User: My target is an autophagy-related protein from a flowering plant.

Target sequence: MAMAKSSFKMEHPLERRQAEAGRIRDKYPDRIPVIVERAEKSDVPDIDKKKYLVPADLTVGQFVYVVRKRIKLSPEKAIFIFVKNILPPTAAMMSAIYEENKDEDGFLYMTYSGENTFGVY

Starting minibinder: QSEKERKKAIRKELKKLKKEMRQDKNAVGGLYEVPAGEDDDFEDWLELIPTPKFKRYNRLLKMLQ

Co-folded model of the target and the binder:
């Protein structure tokens, strides 16, 4: 079994994740389903809600702001949100990120961290 | 009336709207946060619902592209 680093993927089999993605897309066709998780070694607070239905024209930067407020990160602390280990442009639309990066289960996975370097050192 | 002046006016309005949305205590960055999508096996989704100011902000953003 591949060692996925997503706790959501570890808690839910692929078939159930696919069924949920199909259900939620049918019920909310104007929304992008996003799973947000903390990077394993990050020192930022954990998030209390991992599952988001976002407007298609929400930018990455607008979504980062929502995540910051959700984890109650102090204003002087940085947060970075990655897709497939790459830092997406803040002006990119979440719909464009979704179409290019959606998982085989139908969700978009995003990881947040207090560091802007992926796995370096 | 030049395109440069029009885009400058749009950027000024975007800055104003962004500030207003971040000062609104009833929303987060111009978005309401609403529970949605209940399922027995999964936790509830959080739906982000645009406010009128968010919609205006994004409409103006598109005009700069």
């Amino acid at each position: 079994m591949a060692m996925a680093k997503s706790s959501f993927k570890m808690e839910h089999p692929l078939e159930r994740r696919q069924a949920e993605a199909g259900r939620i897309r049918d019920k909310y066709p104007d929304r992008i389903p996003v799973i947000v998780e903390r990077a394993e070694k990050s020192d930022v607070p954990d998030i209390d809600k991992k599952k988001y239905l976002v407007p298609a024209d929400l930018t990455v930067g607008q979504f980062v702001y929502v995540v910051r407020k959700r984890i109650k990160l102090s204003p002087e602390k940085a947060i970075f949100i990655f897709v497939k280990n790459i830092l997406p442009p803040t002006a990119a639309m979440m719909s464009a990120i979704y179409e290019e990066n959606k998982d085989e289960d139908g969700f978009l996975y995003m990881t947040y961290s207090g560091e802007n370097t992926f796995g370096v050192y | 009336q030049s395109e440069k002046e029009r885009k400058k006016a749009i950027r000024k309005e975007l800055k104003k709207l962004k500030k207003e949305m971040r000062q609104d205590k009833n929303a987060v960055g111009g978005l309401y946060e609403v529970p949605a999508g209940e399922d027995d096996d999964f936790e509830d989704w959080l739906e982000l619902i645009p406010t009128p100011k968010f919609k205006r902000y994004n409409r103006l953003l598109k005009m700069l592209q």

What is the site like?

Advisor: It centres on a target strand running through Lys51, Tyr52, Leu53 and Val54. Helices flank it, one carrying Glu20, Arg23 and Ile24, another Phe63, Val66 and Arg70. All structures and binding effects here are computed, not measured, and may be mistaken.

User: Do the binder mutations Gly37His, Phe42Gly and Leu46Val make it stick better?

Advisor: Yes, predicted binding improves. Val46 keeps the backbone hydrogen bonds to the target's Lys51 and Leu53, and trades contact with Arg70 for Lys49. Valine favours strands, which may help. His37's backbone bonds to the target's Lys27 instead of Tyr28, while Gly42 gives up phenylalanine's packing. No single mutation can take the credit, but all three enter the running best.

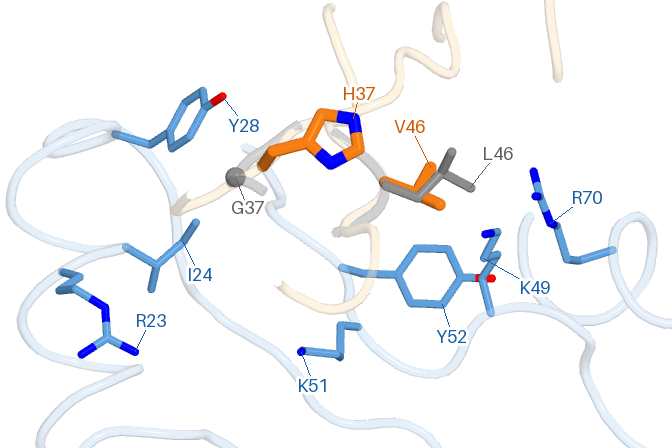
Leu46Val and Gly37His, with old side chains gray, new ones orange, and target residues including Tyr28, Lys49 and Tyr52 blue. Dashes in these pictures mark polar contacts in a single prediction; the discussion ignores those that don't recur across predictions.

User: How do Asp39Gln, Trp45Glu and Val46Glu affect the favourability of binding?

Advisor: It falls sharply in the prediction. The binder's Trp45 fills a pocket lined by the target's Ile24, Pro33, Ile35, Leu53 and Phe107. Glu45 abandons that pocket, pairing with Lys51 but sitting near the like-charged Glu20. Glu46 gains salt bridges to the target's Lys49 and Arg70, which probably cannot replace a buried ring. Gln39 makes only glancing contact.

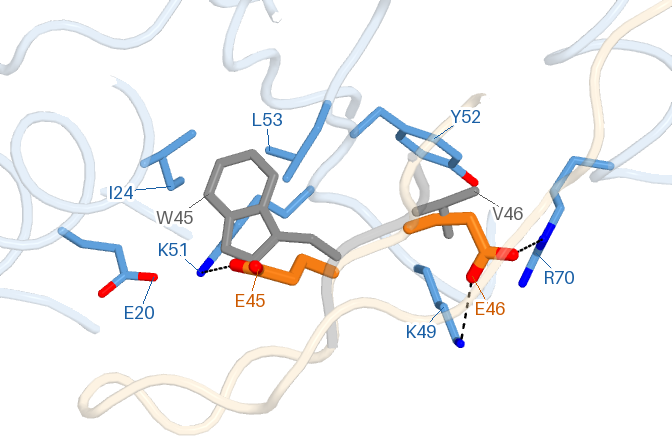
Trp45Glu and Val46Glu with target Glu20, Lys49, Lys51 and Arg70.

User: True or false: with Glu38Gln and Tyr57Arg, binding falls below the running best.

Advisor: True, it is predicted to bind less well. The binder's Glu38 lies against the target's Ile24 and forms a salt bridge with Arg23, whereas neutral Gln38 finds no lasting partner. Binder position 57 only grazes the target either way, but neighbouring Asn58 loses hydrogen bonds, so either mutation could be responsible.

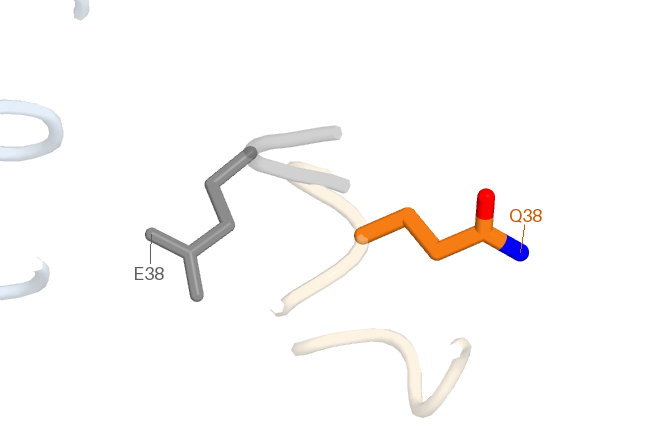
Glu38Gln, with the old binder laid onto the new pose and no target residue near enough to draw.

User: Is binding preserved with Glu38Trp, Ile49Tyr and Asn58Val?

Advisor: No, modelled binding is greatly reduced. Trp38 loses glutamate's contacts without settling anywhere. Val58 still touches the target's Asp57, but its hydrocarbon side chain cannot reproduce asparagine's hydrogen bonds to Asp57 and Gln62. Binder position 49 stays peripheral.

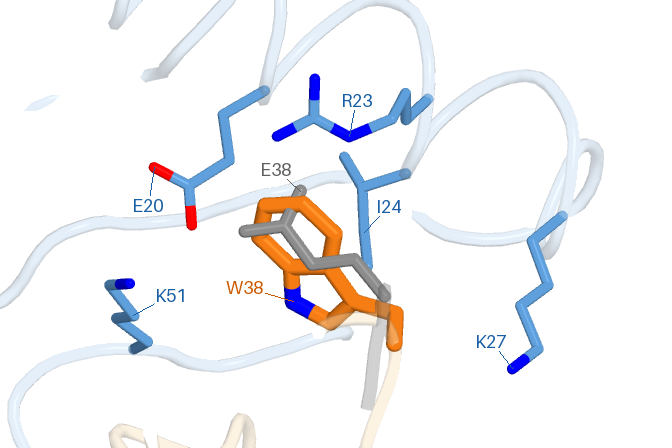
Glu38Trp with target Glu20, Arg23 and Ile24.

User: Do Leu48Ile and Ile49Val tighten binding?

Advisor: No, they are predicted to weaken it greatly. The binder's Leu48 sits in a second hydrophobic pocket, against the target's Val54, Phe63 and Val66. Ile48 keeps the backbone bonds but shifts from Val54 to Pro55. Branching nearer the backbone may fit poorly here, though the contact changes are modest for such a loss. Val49, like isoleucine, only skims the target's Arg31.

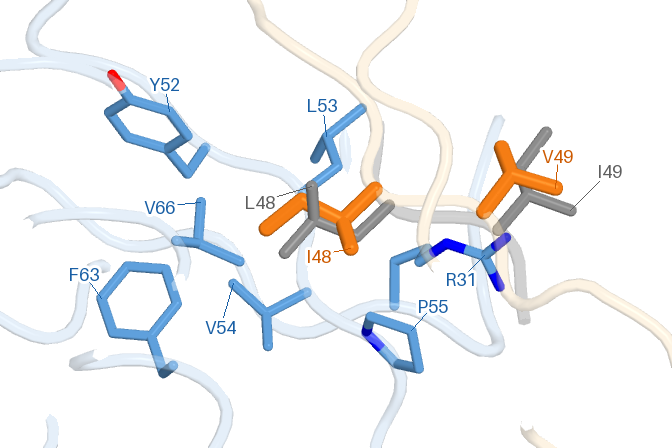
Leu48Ile and Ile49Val with target Val54, Pro55, Phe63 and Val66.

User: What happens to the favourability of binding with Arg22Ile and Leu48Lys?

Advisor: The computed favourability drops steeply. Lys48 still touches the target's Val66 but loses Val54, Phe63 and the backbone bond to Arg31. A charged group plausibly suits this greasy pocket badly. Ile22 also gives up most of arginine's packing on the target's Tyr65.

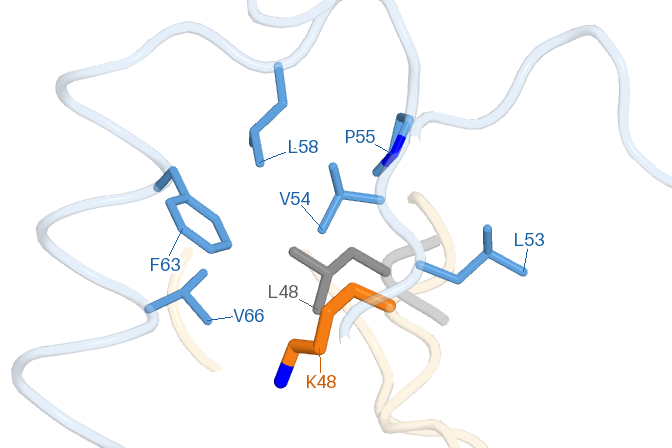
Leu48Lys with target Val54, Phe63 and Val66.

User: True or false: Glu38Arg with Trp45Gln binds less well than the running best.

Advisor: True, according to the prediction. Gln45 touches only the target's Lys51, leaving tryptophan's pocket vacant. Arg38 holds no stable contact, and brings a positive charge to where glutamate pairs with the target's Arg23.

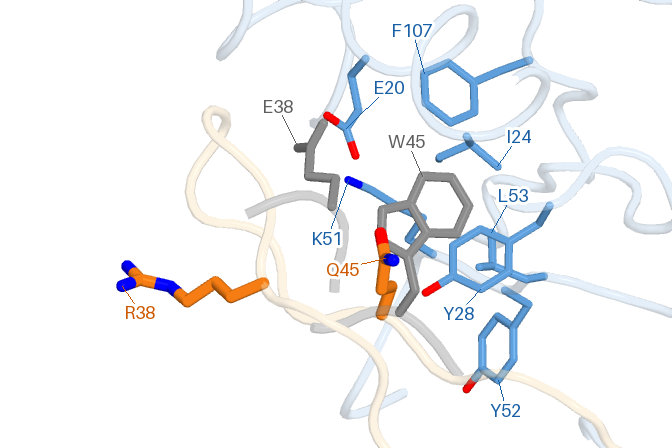
Trp45Gln and Glu38Arg with target Glu20, Ile24, Lys51 and Phe107.

User: Does binding survive Arg22Lys and Trp45Asn?

Advisor: It is predicted to be much weaker. Asn45 also reaches only the target's Lys51, suggesting that a small polar side chain cannot stand in for the ring. Lys22 keeps arginine's charge but loses the target's Tyr65, so it may share the blame.

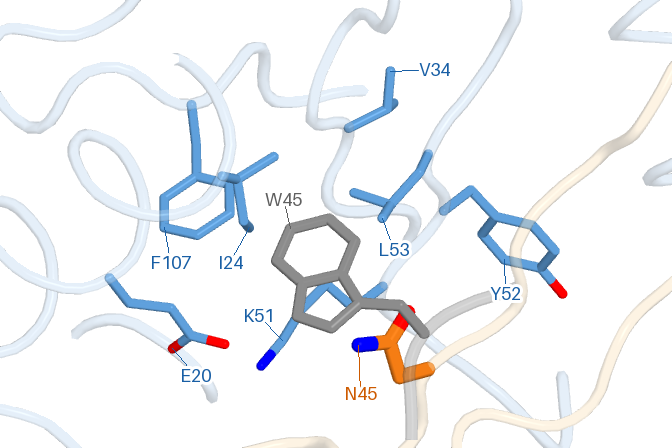
Trp45Asn with target Ile24, Lys51, Leu53 and Phe107.

User: Would Leu31Gln, Ala36Val and Glu43Val give a better binder?

Advisor: No, predicted binding worsens. Gln31 and Val36 keep their predecessors' contacts with the target's Leu58 and Tyr28, respectively, although glutamine is a more polar partner for leucine. Val43 still touches the target's Lys51 but cannot form glutamate's salt bridge. The contacts single out no cause.

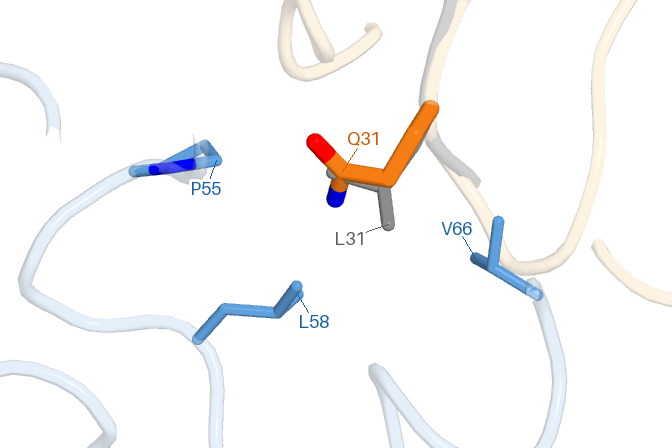
Leu31Gln with target Pro55, Leu58 and Val66.

User: How does binding's favourability respond to Glu38Ser, Glu43Phe and Glu47Asp?

Advisor: It is essentially unaffected in the model. Ser38 exchanges the salt bridge to the target's Arg23 for a hydrogen bond to Glu20. Phe43 leaves the target's Lys51 and settles against Phe8, His12 and Glu20. The shorter Asp47 loses the target's Tyr28 but still pairs with Arg31. Gains and losses may cancel, and the running best stays.

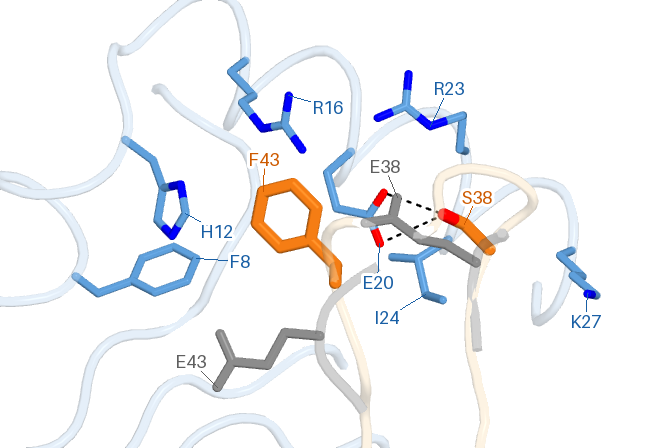
Glu38Ser and Glu43Phe with target Phe8, His12, Glu20 and Arg23.

User: True or false: Arg22Tyr, Glu38Asp and Glu47Gln weaken binding.

Advisor: True, the mutant is expected to bind less well. Tyr22 maintains packing on the target's Tyr65, and Asp38 keeps the Arg23 salt bridge while losing Ile24. Gln47 reduces the salt bridge with the target's Arg31 to a hydrogen bond, a plausible cost, though not an isolated one.

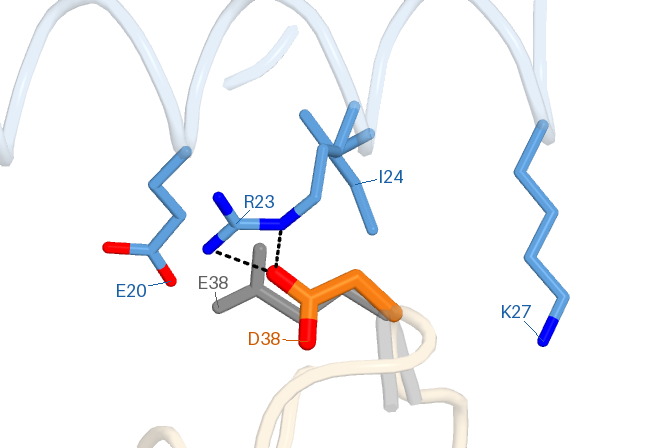
Glu38Asp with target Glu20, Arg23 and Ile24.

User: Is binding maintained with Arg22Tyr and Asn58Leu?

Advisor: No, it is reduced in the prediction. Tyr22 again rests on the target's Tyr65, while Leu58 only brushes Asp57 and forfeits asparagine's hydrogen bonds. As with valine, a nonpolar side chain seems ill suited to this polar patch, though Tyr22 may contribute.

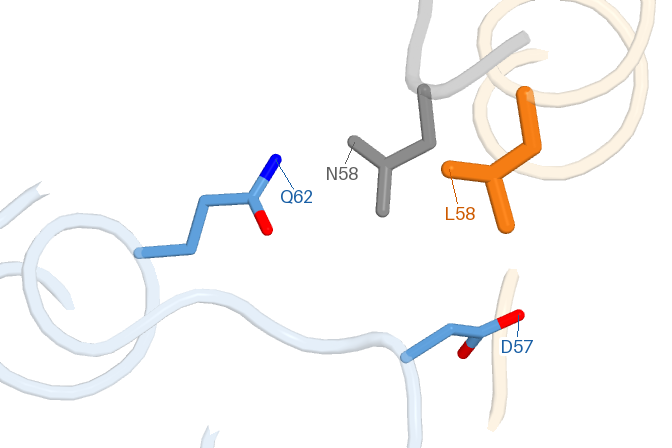
Asn58Leu with target Asp57 and Gln62.

User: Do Glu38Asp and Trp45Phe help the binder stick?

Advisor: No, predicted binding stays roughly where it is, so neither is kept. Phe45 loses the hydrogen bond to the target's Glu20 and the contacts with Pro33 and Ile35, yet still packs against Ile24, Leu53 and Phe107. Set beside the polar replacements, this suggests that an aromatic ring matters more than that bond. Asp38 again pairs with the target's Arg23.

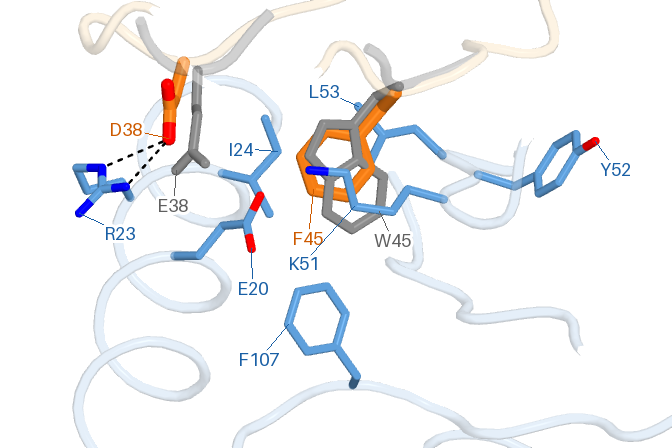
Trp45Phe and Glu38Asp with target Arg23, Ile24, Leu53 and Phe107.

User: How do Glu38Ile and Phe54Tyr affect the favourability of binding?

Advisor: It goes up in the prediction. Ile38 gives up the salt bridge to the target's Arg23, but removes a negative charge near Glu20 and nestles against Ile24 and Tyr28. Tyr54 keeps phenylalanine's packing on the target's Leu58 and loses Gln62, while adding hydrogen bonds to Asp57 and the Leu58 backbone. Either could drive the gain, and both join the running best.

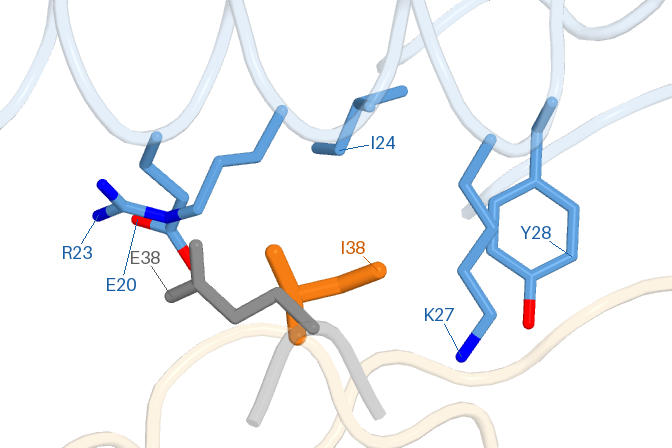
Glu38Ile with target Glu20, Arg23, Ile24 and Tyr28.

User: True or false: Val46Glu, Leu48Ile and Tyr54Phe leave binding weaker than the running best.

Advisor: True, modelled binding is far weaker. Glu46 gains a salt bridge to the target's Arg70 but loses Lys49. Ile48 slips off the target's Val54 and Val66 towards Tyr52, Pro55 and Phe63. Phe54 lacks the hydroxyl and its hydrogen bonds. The first two mutations have each appeared in another much weaker mutant, so this does not isolate the hydroxyl's value.

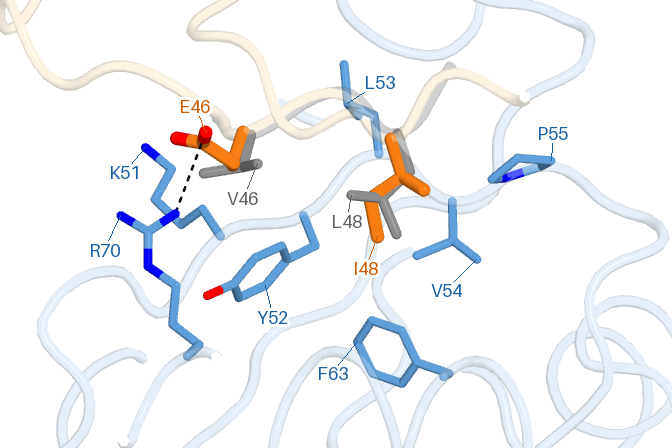
Leu48Ile and Val46Glu with target Tyr52, Pro55, Phe63 and Arg70.

User: Is binding preserved with Asp39Asn and Glu43Asp?

Advisor: Yes, predicted binding is essentially preserved, and the running best stands. Asn39 replaces a salt bridge to the target's Arg23 and a like-charge encounter with Glu20 by hydrogen bonds to both, perhaps an even trade. Asp43 keeps the backbone bond to the target's Lys51 and adds a salt bridge.

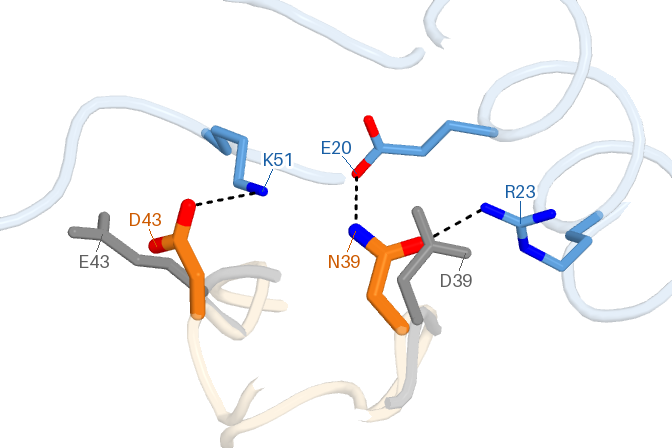
Asp39Asn and Glu43Asp with target Glu20, Arg23 and Lys51.

User: Do Leu31Ile, Glu47Met and Leu48Phe improve binding?

Advisor: No, they make it much worse in the prediction. Ile31 gains packing on the target's Leu58. Met47 keeps glutamate's packing but cannot form a salt bridge with the target's Arg31. Phe48 spreads further than leucine, adding the target's Tyr52, Pro55, Leu58 and Phe63. More contact need not mean a better fit: the ring may crowd the pocket, or the lost charge pair may dominate.

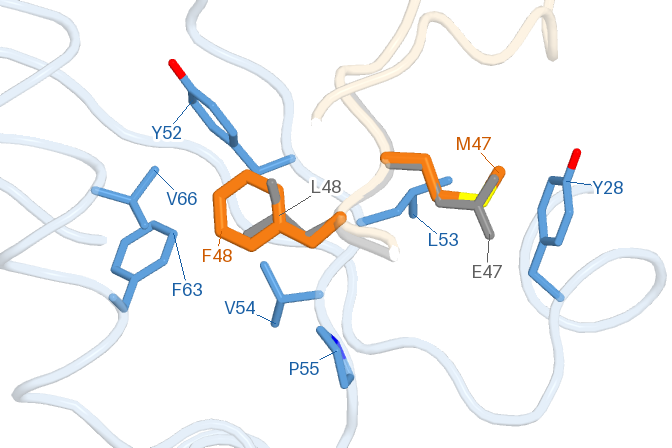
Leu48Phe and Glu47Met with target Tyr28, Val54, Phe63 and Val66.

User: Which design comes out best, and what does this target want?

Advisor: The best predicted binder carries Gly37His, Glu38Ile, Phe42Gly, Leu46Val and Phe54Tyr.

Final sequence: QSEKERKKAIRKELKKLKKEMRQDKNAVGGLYEVPAHIDDDGEDWVELIPTPKYKRYNRLLKMLQ

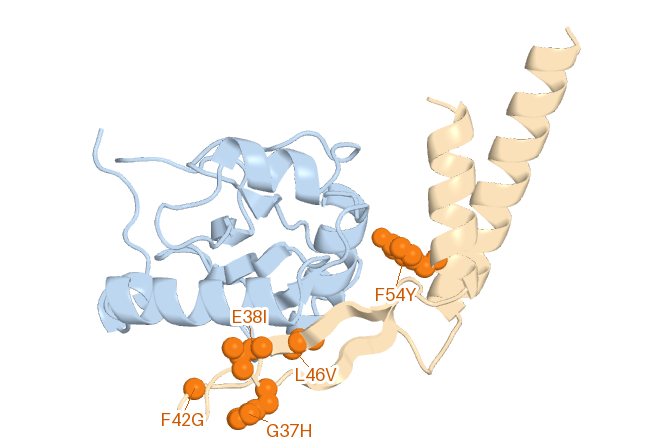
The whole final complex, with the target pale blue, the binder pale orange and side chains that differ from the start as orange spheres.

The predictions favour a binder strand that pairs with the target's Lys51 and Leu53 backbone and fills both pockets. On the binder, that means an aromatic ring at 45, tryptophan or phenylalanine, and leucine at 48. Between them, the models prefer valine at 46 and an acid at 47 facing the target's Arg31.

Around this core, they favour binder Ile38 against the target's Ile24 and Tyr28, and the hydrogen-bonding Tyr54 and Asn58 near the target's Asp57. Binder positions 39 and 43 appear more tolerant.

They argue against small polar or charged residues at binder position 45, glutamate at 46, neutral residues at 47, isoleucine, lysine or phenylalanine at 48, and nonpolar residues at 58. Because the mutations come in groups, each preference remains an inference.